# Reading mutations in a nanobody against a Bacillaceae cupin

The target is a cupin from Bacillaceae: MKIYSFKQNTGKSIQKFNSQHVSIHPLLKPDEPFQIGYFYLEANSVLGMHPAMCDQLLMITSGSGWVRVEGEEKIVVEPGMAVFWEEGEMHESGSEDGMTAIVAEGSRLDPERYLPTN

The starting nanobody, numbered sequentially rather than by an antibody scheme: EVQLVESGGGVVQPGGSLRLSCAASGFTFSRYAMYWYRQAAGIERELIARISSYGTKTYVDSVKGRFTISRDNSENTMYLQMNSLRAEDTGLYYCAKNKYQGMQEATIIWGQGTLVTVSS

All structures here are computed, so every effect on binding is a prediction, not a measurement.

## Arg31→Asp/Arg50→His

The binder's Arg31, in CDR1, forms salt bridges with target Asp31 and Asp110. Its Arg50, in CDR2, hydrogen-bonds to the backbone of target Glu87. What happens when both arginines go?

Prediction: The mutant badly underperforms in silico, with no reliable pose. Removing positive charge and adding a carboxylate probably clashes with this acidic surface.

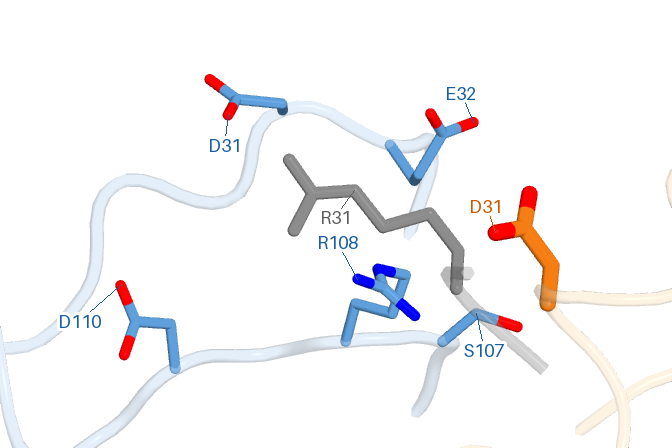
Arg31→Asp near target Asp31, Glu32 and Asp110, with the old side chain gray, the new one orange and target residues blue. In every panel, a dashed line is a polar contact in that particular model; the description keeps to bonds found in a majority of the models.

## Tyr35→His/Ser52→Lys/Met103→His

Binder Tyr35 and Ser52 hydrogen-bond to target Glu87 and Glu86, respectively, while Met103 in CDR3 rests against target Gln35, Ile36 and Glu105. How do two histidines and a lysine compare?

Prediction: They come out behind, and the model cannot place the binder confidently. Disturbed hydrogen bonds or poorer hydrophobic packing could be responsible.

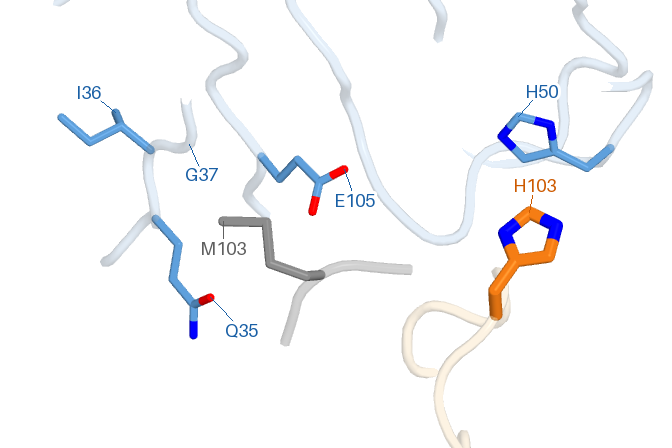
Met103→His, overlaid on the parent's pose, near target Gln35, Ile36 and Glu105.

## Tyr32→His/Tyr54→Thr/Tyr100→Lys

Binder Tyr32 touches target Ser107. Tyr54 in CDR2 hydrogen-bonds to target Asp55 amid Phe84, Glu86 and Arg108, and Tyr100 in CDR3 bonds to target Glu105. What does replacing all three do?

Prediction: It is expected to reduce affinity sharply. No dependable pose emerges, but threonine may be too short to fill Tyr54's place.

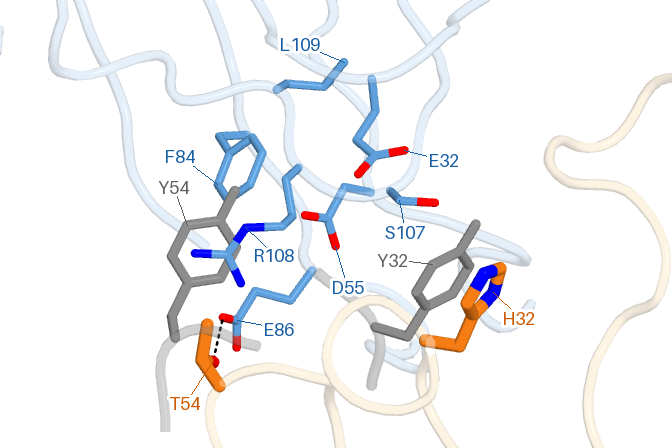
Tyr54→Thr/Tyr32→His with target Asp55, Phe84, Ser107 and Arg108.

## Glu105→Ser

The binder's own Glu105, in CDR3, only grazes target Met53. Does such a peripheral side chain matter?

Prediction: The mutant outperforms in silico and becomes the parent. Serine also just grazes Met53, and binder Arg31 and Tyr35 lose some packing, so contacts do not explain the gain. Less repulsion from the acidic target might.

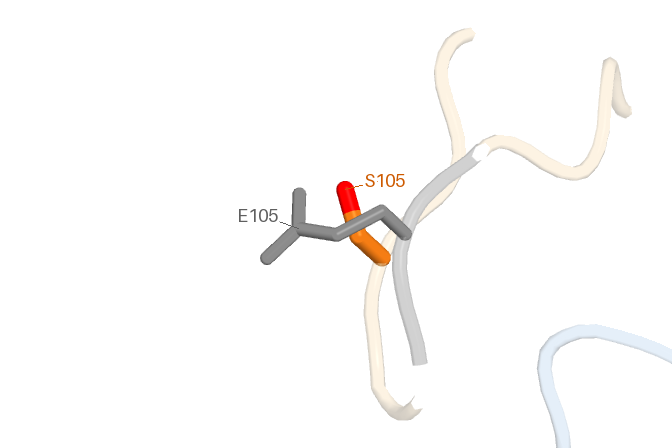
Glu105→Ser, with no target residue close enough to draw.

## Ala33→Lys/Met103→His/Ser105→Tyr

Binder Ala33 sits against target Glu87, Met103 lies along target Gln35 and Ile36, and Ser105 brushes target Met53. How does the interface take these replacements?

Prediction: The mutant is far less likely to bind, by the model, and its pose is uncertain. Despite its complementary charge, lysine may not fit where alanine does, though the other mutations could contribute.

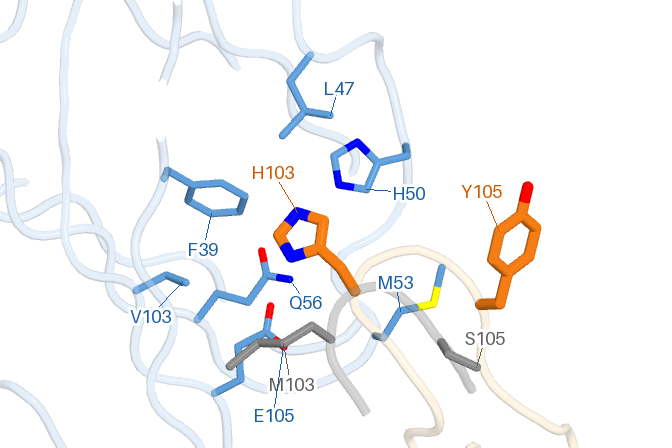
Met103→His/Ser105→Tyr, overlaid on the parent's pose, near target His50, Met53 and Glu105.

## Tyr100→Thr

Binder Tyr100 now hydrogen-bonds to target Gln35 and Glu105 and touches target Cys54. What follows from shrinking it?

Prediction: The mutant comes out level with the parent, which stays. Threonine keeps only the Cys54 contact, while the backbone of binder Gln104 gains a hydrogen bond to target Glu105, perhaps compensating.

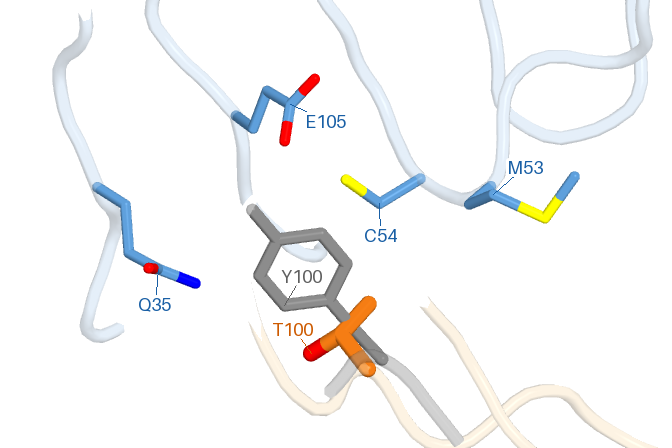
Tyr100→Thr beside target Gln35, Cys54 and Glu105.

## Arg31→Ser/Tyr100→Phe

In this parent, Arg31 forms salt bridges with target Asp31 and Glu32, and Tyr100 bonds to target Gln35 and Glu105. What if the charge and the hydroxyl both go?

Prediction: Expected affinity is about the same, and the parent is kept. Ser31 touches target Glu32, and Phe100 touches target Cys54. New hydrogen bonds from binder Thr28 and the CDR3 backbone may offset the losses.

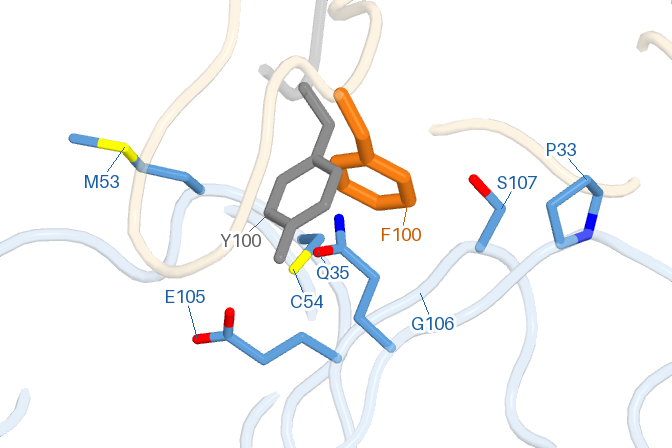
Tyr100→Phe near target Gln35, Cys54 and Glu105.

## Tyr35→Leu/Ala106→Val

Binder Tyr35 hydrogen-bonds to target Glu87, and Ala106 in CDR3 leans on target Met53. How do branched hydrophobic side chains fare here?

Prediction: They fall far behind in silico, leaving no convincing pose. Leucine cannot supply the hydrogen bond and valine may crowd Met53, so either could be the cause.

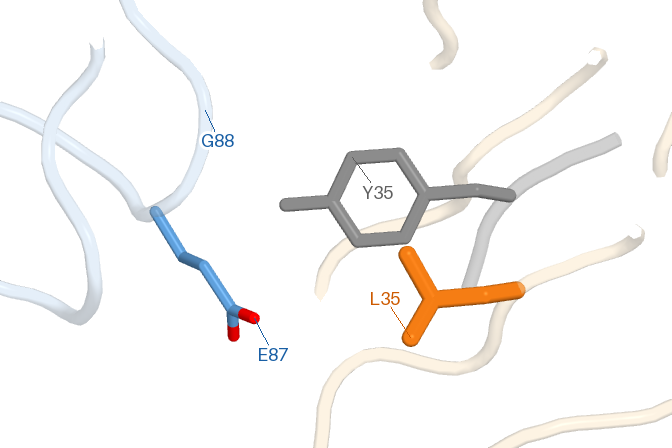
Tyr35→Leu beside target Glu87 and Gly88.

## Tyr100→Arg/Gln104→Leu

Both CDR3 residues make hydrogen bonds, Tyr100 to target Gln35 and Glu105, and Gln104 to target His50. Which way does this pair move the design?

Prediction: It roughly ties with the parent in silico and is not carried forward. Arg100 touches target Cys54 and bonds to the backbone of target Pro33. Leu104 meets target Phe39, and its backbone bonds to target Glu105. One set of contacts apparently substitutes for another.

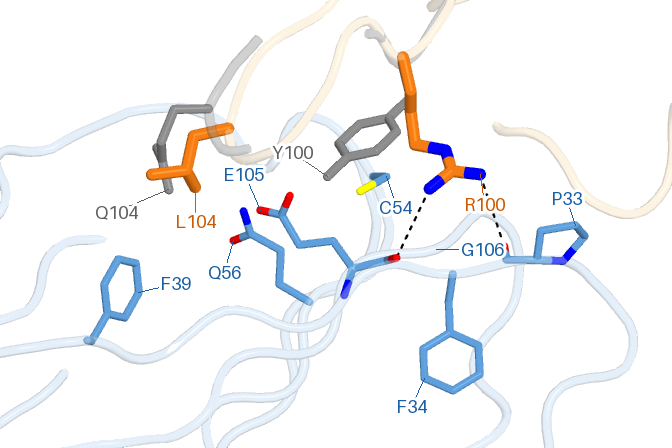
Tyr100→Arg/Gln104→Leu with target Pro33, Phe39, Cys54 and Glu105.

## Tyr54→Lys

Binder Tyr54 nestles among target Phe84, Glu86 and Arg108, bonding to target Asp55 and the Asp110 backbone. How does a positive charge do among these residues?

Prediction: This mutation alone is expected to reduce affinity greatly, and no pose is trustworthy. The site seems to need a ring's shape more than a charge, and Arg108 may repel lysine.

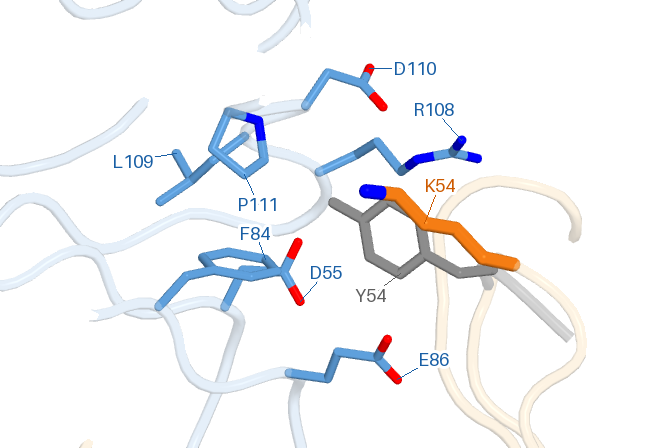
Tyr54→Lys, overlaid on the parent's pose, among target Asp55, Phe84, Glu86 and Arg108.

## Arg50→Tyr

Binder Arg50 reaches the backbone of target Glu87 and lies against target Gly88. Can tyrosine, another hydrogen-bond donor, do this job?

Prediction: The mutant comes out far behind and cannot be placed reliably. Arginine's reach and charge probably both suit this acidic stretch, consistent with the earlier mutant carrying histidine here.

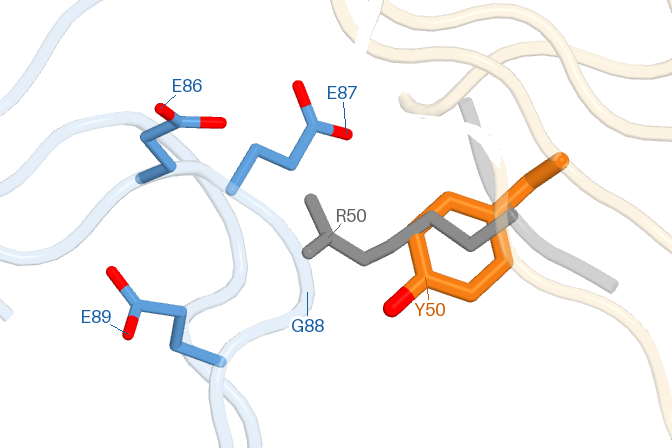
Arg50→Tyr beside target Glu86, Glu87, Gly88 and Glu89.

## Tyr32→His/Met103→Phe

Binder Tyr32 contacts target Ser107, while Met103 covers target Gln35, Ile36 and Glu105. What do two new rings bring?

Prediction: The mutant is more likely to bind, by the model, and becomes the parent. His32 keeps the Ser107 contact and Phe103 extends its packing to target Gly37, although Gln104 loses its bond to target His50. A flat hydrophobic ring plausibly suits the space over glycine, but neither mutation is tested alone.

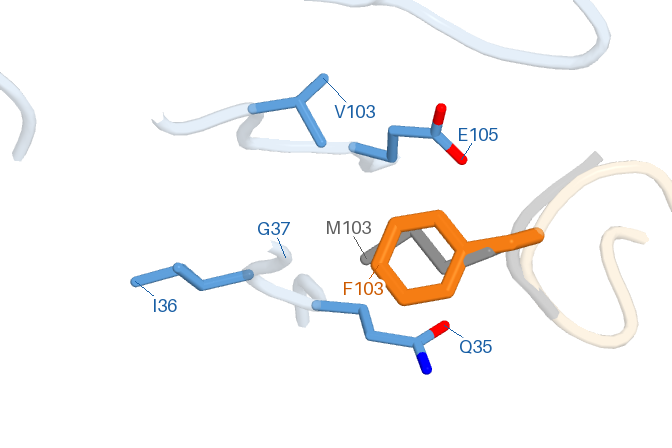
Met103→Phe against target Gln35, Ile36, Gly37, Val103 and Glu105.

## Tyr54→Leu/Ser105→Tyr

Binder Tyr54 both bonds to target Asp55 and presses against target Phe84, whereas Ser105 hardly reaches target Met53. What if one position loses a tyrosine and the other gains one?

Prediction: The pair underperforms heavily in silico, without a credible pose. Leucine's lack of a ring or polar tip is a likely reason, though Tyr105 also appears in an earlier losing mutant.

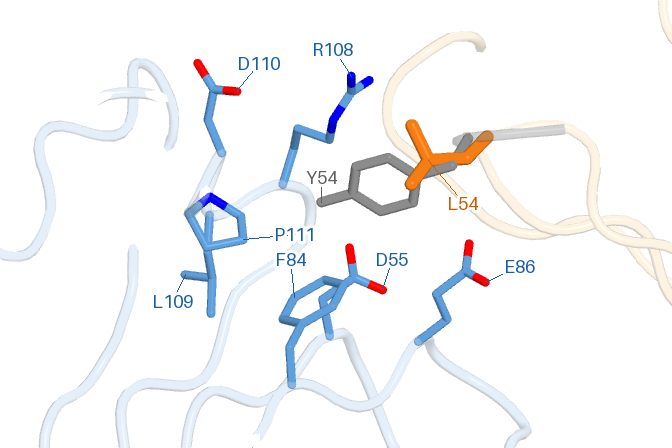
Tyr54→Leu among target Asp55, Phe84, Glu86 and Arg108.

## Tyr54→Glu/Gly102→Pro/Gln104→Val

Binder Tyr54 contacts target Asp55 and Glu86. In CDR3, Gly102 skims target Gln35, and Gln104 now skims target Met53. How does this trio compare?

Prediction: Binding becomes much less likely, by the model, and the pose is unresolved. Glutamate probably repels the neighboring carboxylates, while proline and valine may distort the loop.

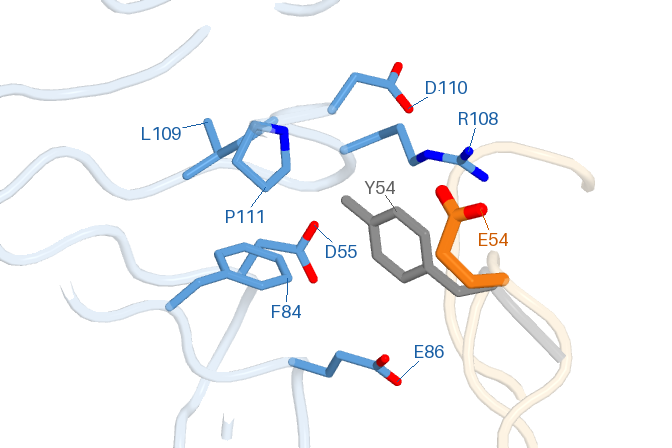
Tyr54→Glu, overlaid on the parent's pose, near target Asp55, Glu86 and Asp110.

## Tyr54→His/Asn98→Leu/Gln104→Leu

Binder Tyr54 hydrogen-bonds to target Asp55 and the Asp110 backbone, Asn98 in CDR3 bonds to target Glu87, and Gln104 makes little contact. What comes of a histidine and two leucines?

Prediction: Together they are expected to enhance affinity, and all are kept. His54 loses the Asp110 bond but retains the one to Asp55 and most of the packing. Leu98 rests on target Glu87, Leu104 meets target His50, and the backbone of binder Ala33 gains a bond to Glu87. A polar ring may preserve the CDR2 fit while Leu104 adds packing, but individual contributions are unknown.

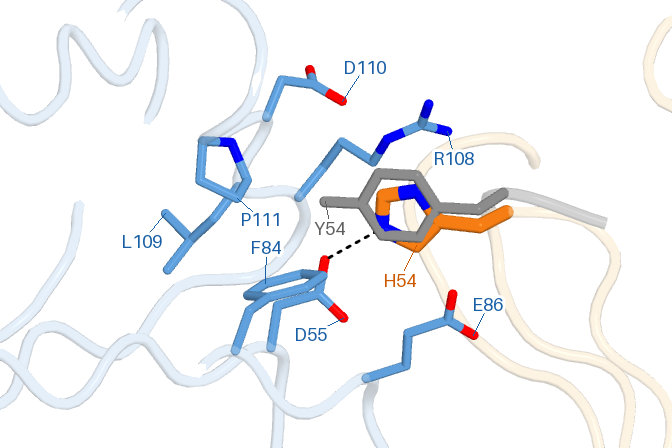
Tyr54→His among target Asp55, Phe84, Glu86 and Arg108.

## Ser52→Arg/Leu104→Val

Binder Ser52 tucks against target Glu86 and hydrogen-bonds to it, while Leu104 touches target His50. What happens when the first grows and the second shrinks?

Prediction: The mutant comes out far behind, with no well-defined pose. Arginine may be too bulky for serine's place, and valine may fall short of His50.

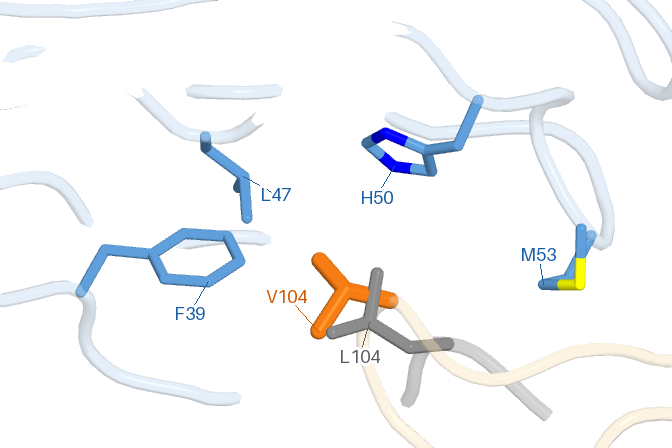
Leu104→Val near target Phe39, Leu47, His50 and Met53.

## Tyr32→His/Tyr54→His/Asn98→Leu/Met103→Phe/Gln104→Leu/Glu105→Ser

The best design of the series carries these six mutations: EVQLVESGGGVVQPGGSLRLSCAASGFTFSRHAMYWYRQAAGIERELIARISSHGTKTYVDSVKGRFTISRDNSENTMYLQMNSLRAEDTGLYYCAKLKYQGFLSATIIWGQGTLVTVSS

It far outperforms the starting nanobody in silico, although confidence in its modeled interface is only moderate.

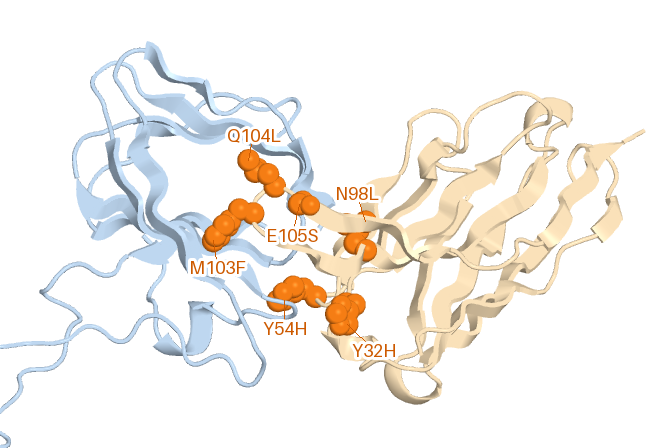
The final complex, with the target pale blue, the binder pale orange and the mutated side chains as orange spheres.

## What this target wants from a binder

The predictions favor hydrogen-bond donors around the target's acidic loop: binder Tyr35 and Arg50 for target Glu87, and binder Ser52 and Thr56 for target Glu86. Binder position 54 does best with a polar ring, tyrosine or histidine, that reaches target Asp55.

In CDR3, they favor hydrophobic packing, with Phe103 over the target strand at Gln35 to Gly37, Leu98 on target Glu87 and Leu104 on target His50, though these are supported only in combination. Binder position 100 is tolerant, and position 105 prefers serine to glutamate.

The models argue against adding acidic side chains, replacing binder Arg50 or losing the ring at position 54. Mutants with long basic residues at binder positions 33 or 52 also fare poorly, suggesting that complementary charge helps only where the side chain fits.